# Designing an antibody against a fungal ABM domain

The target is an ABM domain-containing protein from an unclassified Pseudogymnoascus. The site is mostly helical, with charged side chains beside a hydrophobic patch that extends onto neighbouring strands.

Target sequence: MAVDVIATIYAAPGKVDRVAELLGNHANWVQTNEPRTLRYELKRQVDSKTKVEELVMIETYADMEAIKEHGGTKEFRALGKILKEEGLVTAPTQIRFVKHVAGFSRL

Starting antibody Fv: VH: EVKLEESGGGLVQPGGSMKLSCAASGFPFSKFWSDWVRQSPEKGLEWVAEIENKLDNYATNYAESVKGRFTISRDDSRSVVYLQMNNLKPEDTGIYYCTGFYFSYWGQGTTLTVSS VL: DIVLTQSPASLAVSLGQRATISCRASESLDLIGFLRLNWFQQKAGQPPKFLIYAAQLLDSGVPARFSGSGSGTDFSLIIHPVEEDDTAVYFCQQTVDDKTTFGGGTKLEIK

Predicted starting complex, target first:
């Protein structure tokens, strides 16, 4: 059964472009190396009136094995360590595991 | 069916050597890291060593308690991971499990007893 | 190394009741919000069996009566309702870095 994830990443002030760069590079690696990660998209909040620098990851894994494969890679662990050690985030990533209820995707 | 099968355990005297083997089947073994984990009544489950895949240059890491004495290796063409254990100590006694796919798959274990 | 302390060391629970097993970490197990905490079940004479990934995701084939919760340094495994088949030792595991560690285990018995 597919595993869907919506994650909010809280970039530190002035660091959103650096975080987006790191996550974008990781998404390219995932695209090449993890064919069972079906969706891995980075989006940025469009509401410029807030002061919170938020990035949103929208992810779909084919099954539990696919998400374990993703979480087990050296690249994913390294990304997490860089974000922590360089002080690039101000709060823990909010992760929501969600399931399909209704709707469709034309993609 | 996923299968991991350890072999090579037994009784050995302190200071001795032993080589464990683990044969893997039923999953893409070469794509993933492999780890050895041991279990004893005194220490419970204790990670021993990892070997990474080809993409990660077959890098290895060891628990401090075995560093310099144990060597993990793999042969992807045969889907086998090995643990060479030298200068064995009574503290190394336990059941040794081969694991794959980020600890999702475990073998039945092979028992090592280090005793004089 | 990250130390995982499980409590209680053992517990006996009546059939159909709730069992709660605690795992406390010596440092946060959050890695970019990803909880690097897994749970394993080990029945007598068997290797450990993967149970819960990332603190809360049930592995394939694991019954819905198992659940995981927690964040940061404090985590729980909950079994409700407890069944005869749940007699086992339960271990938590952290995977924050390359040197994974395990909790000391919690023995669950059905009384």
């Amino acid at each position: 059964m597919a595993v869907d994830v919506i994650a909010t990443i809280y970039a530190a002030p002035g660091k959103v472009d650096r975080v987006a760069e790191l996550l974008g590079n990781h998404a390219n690696w995932v695209q090449t190396n993890e064919p069972r990660t079906l969706r891995y998209e980075l989006k940025r909040q469009v509401d410029s009136k807030t002061k919170v620098e938020e990035l949103v990851m929208i992810e779909t894994y084919a099954d539990m094995e696919a998400i374990k494969e993703h979480g087990g890679t050296k690249e994913f662990r390294a990304l997490g360590k860089i974000l922590k050690e360089e002080g690039l985030v101000t709060a823990p990533t909010q992760i929501r595991f969600v399931k399909h209820v209704a709707g469709f995707s034309r993609l | 069916e996923v299968k991991l099968e350890e072999s090579g355990g037994g009784l050995v005297q302190p200071g001795g050597s032993m080589k464990l083997s683990c044969a893997a089947s039923g999953f893409p073994f070469s794509k993933f890291w492999s780890d050895w984990v041991r279990q004893s009544p005194e220490k419970g489950l204790e990670w021993v060593a990892e070997i990474e895949n080809k993409l990660d240059n077959y890098a290895t890491n060891y628990a401090e308690s075995v560093k310099g004495r144990f060597t993990i290796s793999r042969d992807d063409s045969r889907s086998v991971v090995y643990l060479q254990m030298n200068n064995l100590k009574p503290e190394d006694t336990g059941i040794y499990y081969c694991t794959g796919f980020y600890f999702s798959y475990w073998g039945q274990g092979t028992t090592l007893t280090v005793s004089s | 190394d990250i130390v995982l302390t499980q409590s209680p060391a053992s517990l006996a629970v009546s059939l159909g009741q709730r069992a709660t097993i605690s795992c406390r970490a010596s440092e946060s197990l959050d890695l970019i919000g990803f909880l690097r905490l897994n749970w394993f079940q080990q029945k007598a004479g068997q290797p450990p069996k993967f149970l819960i990934y990332a603190a809360q995701l049930l592995d394939s084939g694991v019954p819905a009566r198992f659940s995981g919760s927690g964040s940061g340094t404090d985590f729980s495994l909950i079994i409700h309702p407890v069944e005869e088949d749940d007699t086992a030792v339960y271990f938590c595991q952290q995977t924050v870095d390359d040197k994974t560690t395990f909790g000391g285990g919690t023995k669950l018995e059905i009384k």

All structures and outcomes here come from computational prediction, not measurement, so real binding may differ. The prefixes H: and L: mark the antibody's heavy and light chains, target residues have no prefix, and numbering is sequential along each chain.

## 1. Heavy CDR3 and light CDR1 and CDR2

Q: How does H:S104G/L:R36F/L:L57H/L:D59E compare with the starting design?

A: Predicted binding is much weaker, so the start remains the running best. Glycine at H:104 loses the hydrogen bond to K68, and L:F36 trades one to the G71 backbone for contact with F76. L:H57 leaves M64, while L:E59 keeps the K68 salt bridge but approaches the like-charged E65. Any of these could contribute.

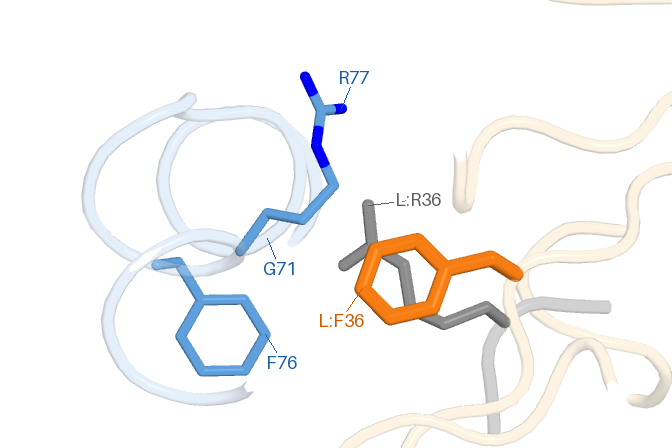
L:R36F beside G71, F76 and R77, with the old side chain gray, the new one orange and target residues blue. Throughout, dashed lines are the polar contacts of just the one model drawn; the text goes by what most predictions agree on, which may be fewer bonds.

## 2. Light CDR1

Q: What does L:I32L do?

A: Predicted binding is stronger, and this mutant becomes the running best. Leucine keeps F76 and L83 but meets L79 in place of G80. Branching farther from the backbone probably fits this hydrophobic patch better.

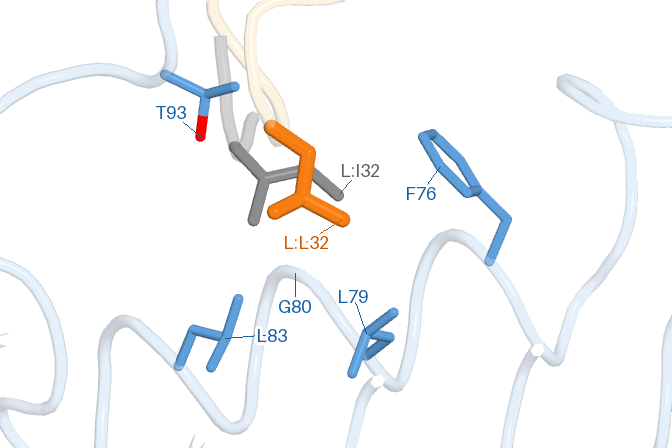
L:I32L among F76, L79, G80 and L83.

## 3. Both CDR2 loops

Q: What follows from H:D56H/L:Q56S?

A: Predicted binding is essentially unchanged, and neither replacement is kept. Histidine removes a negative charge near E75 and hydrogen-bonds to it, while the short serine no longer reaches F97. Gain and loss may cancel.

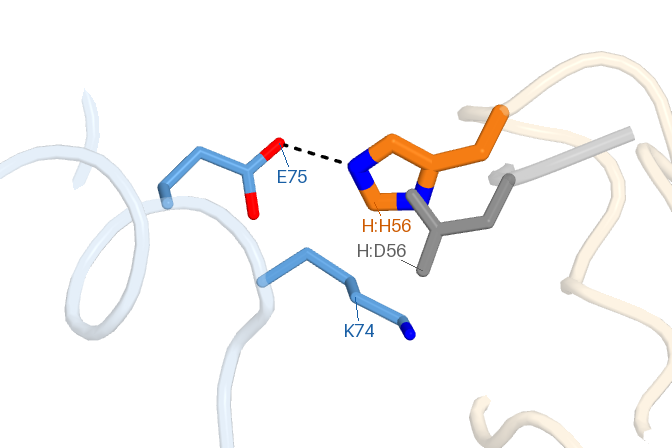
H:D56H beside K74 and E75.

## 4. The heavy loops and light CDR1

Q: How does H:W33K/H:D56N/H:S104T/L:F34Y fare?

A: Predicted binding is improved, and all four replacements enter the running best. H:N56 stays against K74 without repelling E75, H:T104 preserves the K68 hydrogen bond, and L:Y34 keeps G71 and F76 but not F97. Elsewhere, L:Y53 gains a hydrogen bond to the M64 backbone. H:K33 gives up tryptophan's contacts with K74 and R77. Relief of charge repulsion may help, but no replacement can be credited alone.

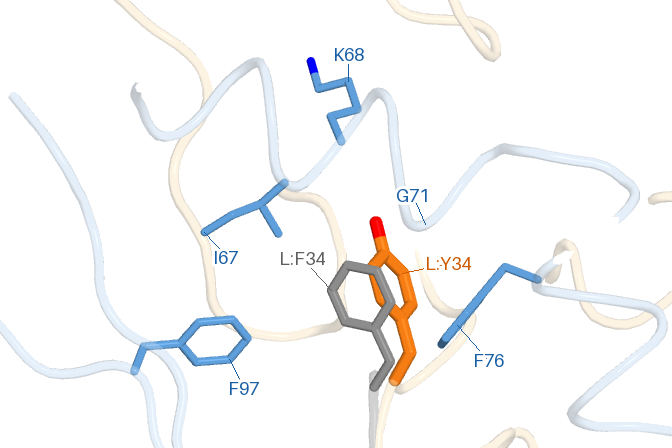
L:F34Y with I67, K68, G71, F76 and F97.

## 5. Both CDR3 loops and the light CDR2 region

Q: What is the effect of H:F101Y/L:Y53D/L:L57E/L:D97W?

A: This mutant has reduced predicted binding and is dropped. H:Y101 hydrogen-bonds to E69, L:D53 forms a salt bridge with K68, and L:W97 lies against G80, K81 and K84. However, H:101 leaves E65, L:57 leaves F97, and the backbone hydrogen bonds to M64 and G71 disappear. The new acids may suit the nonpolar surface around M64 poorly.

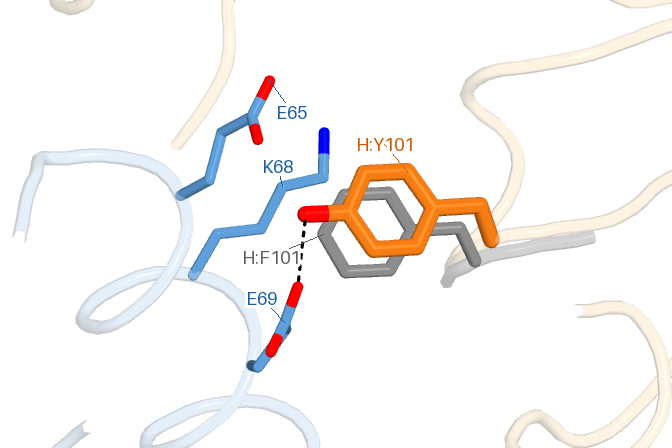
H:F101Y beside E65, K68 and E69.

## 6. Heavy CDR2 and light CDR1

Q: What happens with H:L55I/L:R36L?

A: The running best stands, with predicted binding about the same. H:I55 largely withdraws from W29 and N33. L:L36 loses the G71 hydrogen bond but also removes a positive charge near R77, and L:Y34 gains I67 and F97, which may compensate.

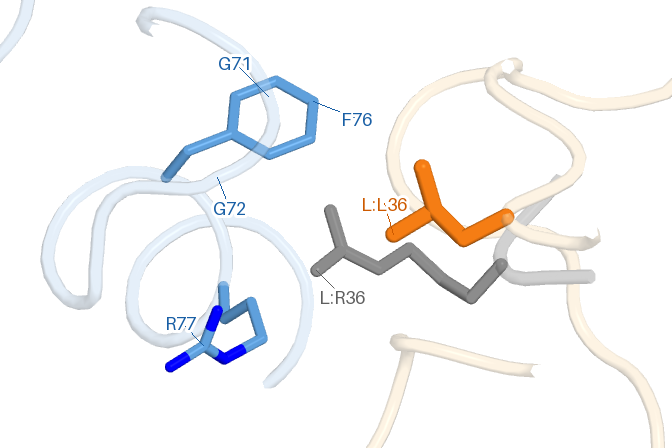
L:R36L with G71, G72, F76 and R77.

## 7. Light CDR1

Q: How does L:R36M perform alone?

A: It leaves predicted binding about unchanged and is not adopted. Methionine only grazes G71, while L:Y34 again picks up I67 and F97. Arginine's hydrogen bond seems dispensable, perhaps because repulsion from R77 offsets it.

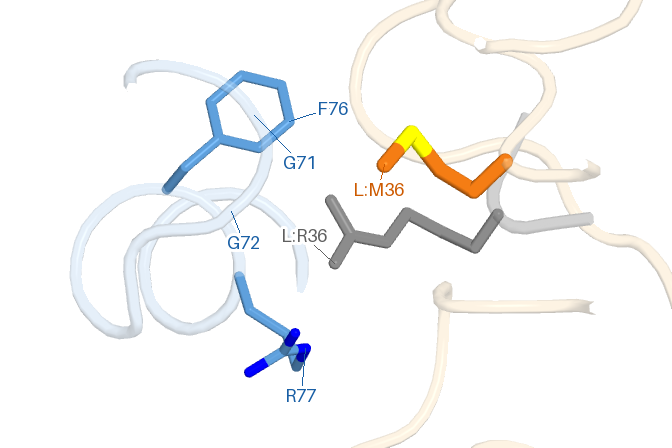
L:R36M near G71, G72, F76 and R77.

## 8. Light CDR1

Q: What comes of L:G33T?

A: Predicted binding is weaker, so glycine stays. Threonine brushes T93 and I95 as glycine does, and also F76. Its loop neighbours gain contacts with P92 and T93, while L:Y53 loses its M64 hydrogen bond. A side chain here may disturb a loop shape that glycine allows.

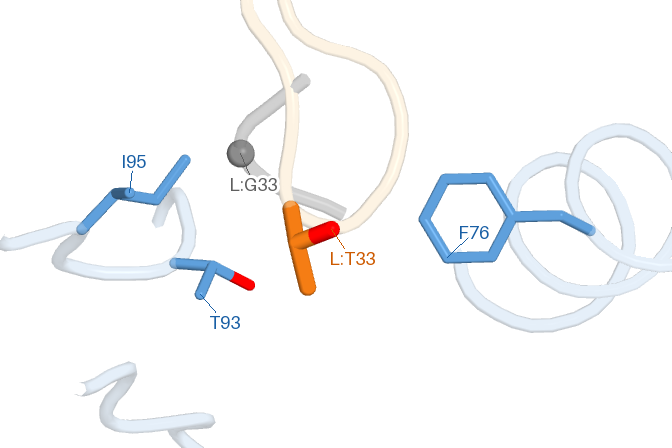
L:G33T beside F76, T93 and I95.

## 9. Light CDR1 and CDR3

Q: What does L:L31I/L:V96L change?

A: The pair improves predicted binding and joins the running best. L:I31 keeps G80 and exchanges R77 and K81 for F76, while L:96 remains peripheral. L:L32 reaches I9 but leaves F76 and G80, and salt bridges form from H:E52 to R77 and from L:E27 to K84. The benefit may come from this wider resettling.

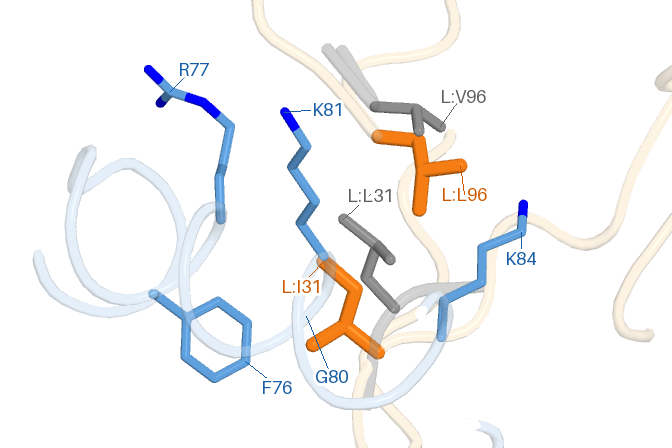
L:L31I/L:V96L with F76, R77, G80, K81 and K84.

## 10. Both CDR2 loops and light CDR1

Q: How does H:L55I/L:I31L/L:R36M/L:Q56S compare?

A: Predicted binding hardly moves, and nothing is carried forward. Leucine at L:31 meets F76 and G80 just as isoleucine does. H:I55 loosens from W29, L:M36 swaps the G71 bond for contact with F76, and L:S56 leaves F97, suggesting that the lost contacts are secondary.

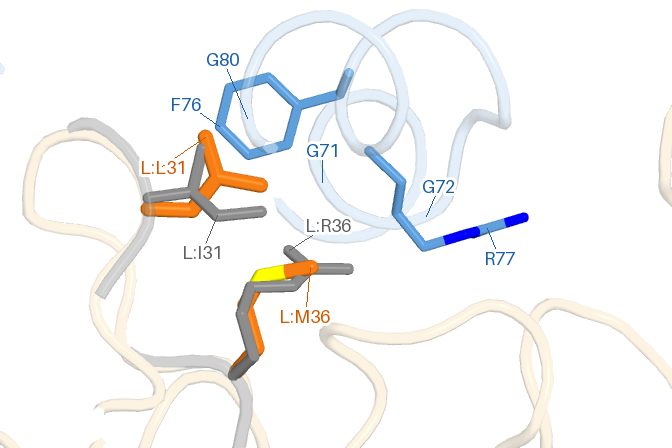
L:I31L/L:R36M with G71, G72, F76, R77 and G80.

## 11. Light CDR1

Q: What is the result of L:G33A?

A: Predicted binding is reduced, and glycine is retained. Alanine rests against F76, but L:I31 loses that contact and L:Y53 loses its M64 bond. Since even a methyl group is costly, glycine's small size or backbone freedom probably matters.

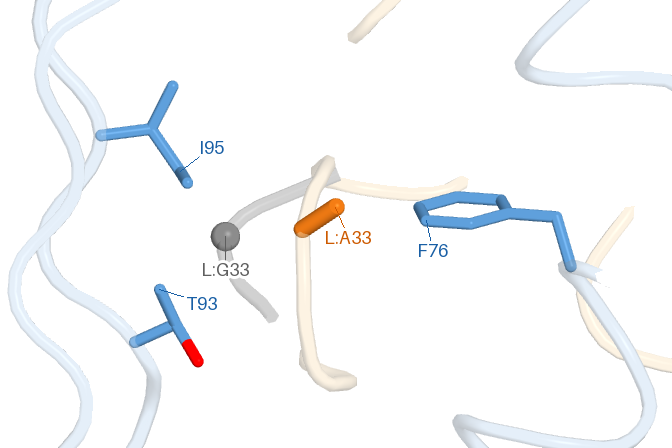
L:G33A near F76, T93 and I95.

## 12. Both CDR1 loops and heavy CDR3

Q: How does H:K31V/H:Y102K/L:I31Y/L:L32F fare?

A: With far weaker predicted binding, the mutant is discarded. Its placement on the target is too uncertain to assign new contacts. Valine cannot keep the E69 salt bridge, lysine replaces a ring that lay against E69 and G72, and two new aromatics might crowd the patch around F76 and L83.

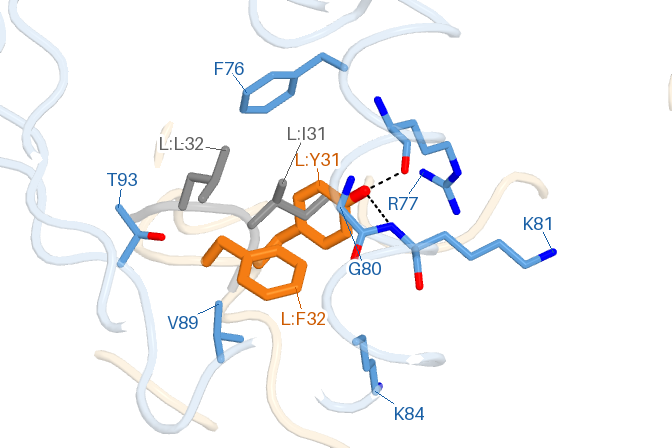
L:I31Y/L:L32F with F76, R77, G80, K81 and K84.

## 13. Heavy CDR2 and the light chain

Q: What happens with H:L55F/L:G33A/L:Y53F/L:L57I?

A: Predicted binding is sharply reduced, leaving the running best in place. H:F55 adds N33, and L:A33 meets T93 and I95. L:F53 lies against M64, I67 and K68 but lacks the hydroxyl for hydrogen bonding, and L:I57 leaves F97. L:Y34 also loses hydrogen bonds to E59 and Y61. L:G33A, unfavorable alone, probably explains part of the drop.

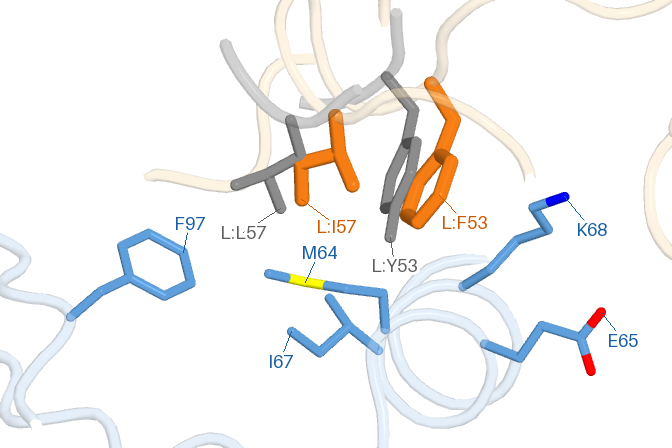
L:Y53F/L:L57I with M64, E65, I67, K68 and F97.

## 14. Heavy CDR3

Q: What does H:F101Y/H:Y102R do?

A: It weakens predicted binding and is set aside. H:Y101 hydrogen-bonds to E69 but leaves K68, while H:R102 bonds to the G72 backbone but leaves E69. Salt bridges from H:K31 to E69 and from H:E52 to R77 also vanish. The new hydrogen bonds apparently do not repay these losses.

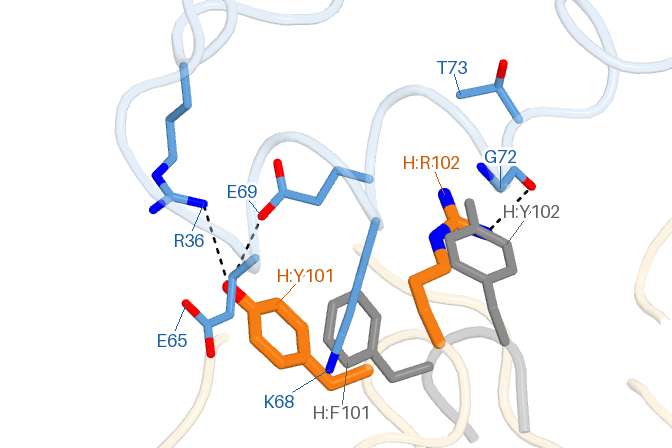
H:F101Y/H:Y102R beside E65, K68, E69, G72 and T73.

## 15. Both CDR1 loops

Q: What is the effect of H:K33L/L:L32H?

A: Predicted binding is much weaker, and neither replacement is kept. H:33 has little target contact either way. L:H32 gives up I9 and L79, sitting against F76, G80 and L83. A polar ring in this hydrophobic patch is the likelier cause, though it is not tested alone.

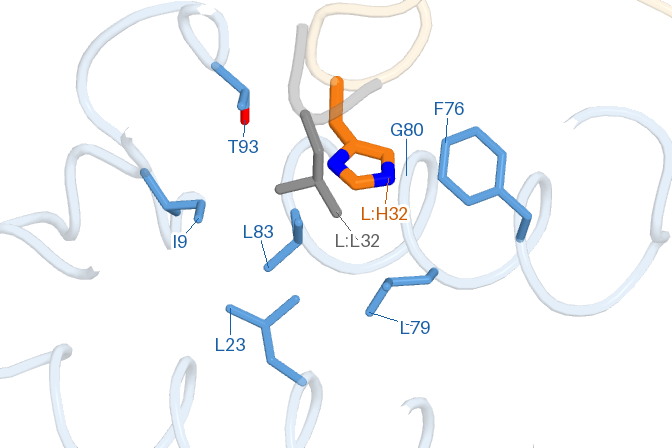
L:L32H among I9, L23, F76, L79, G80 and L83.

## The overall best

Mutant 9 is the best design, with predicted binding far stronger than at the start. It carries H:W33K/H:D56N/H:S104T/L:L31I/L:I32L/L:F34Y/L:V96L, and its interface is modelled with confidence.

Final sequence: VH: EVKLEESGGGLVQPGGSMKLSCAASGFPFSKFKSDWVRQSPEKGLEWVAEIENKLNNYATNYAESVKGRFTISRDDSRSVVYLQMNNLKPEDTGIYYCTGFYFTYWGQGTTLTVSS VL: DIVLTQSPASLAVSLGQRATISCRASESLDILGYLRLNWFQQKAGQPPKFLIYAAQLLDSGVPARFSGSGSGTDFSLIIHPVEEDDTAVYFCQQTLDDKTTFGGGTKLEIK

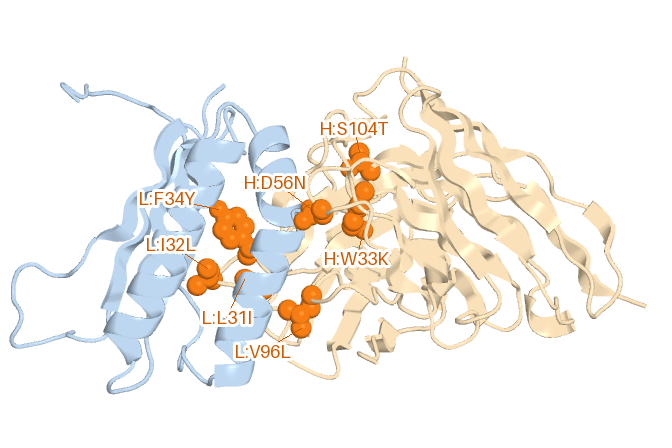
The final complex, with the target pale blue, the antibody pale orange and side chains that differ from the start as orange spheres.

## What this target wants

On the hydrophobic patch, the predictions favor aliphatic side chains at L:31 and L:32 followed by glycine at L:33. Leucine at L:32, against I9, L79 and L83, and the glycine have the clearest support. In the best design, L:Y34 covers F76, I95 and F97 while hydrogen-bonding to E59 and Y61, and L:Y53 and L:L57 hold M64.

Along the charged surface, the favored design lays H:F101 and H:Y102 across the stretch from E65 to G72 and places a neutral residue at H:56. It pairs H:K31 with E69, L:D59 with K68, H:E52 and L:D98 with R77, and L:E27 with K84. A hydroxyl at H:104 also engages K68.

H:55 and L:56 appear tolerant, and L:36 accepts leucine or methionine. The predictions argue against a side chain at L:33. Less certainly, because those replacements come in groups, they disfavor polar or aromatic residues at L:32, acids at L:53 and L:57, tyrosine at H:101 and positive charge at H:102.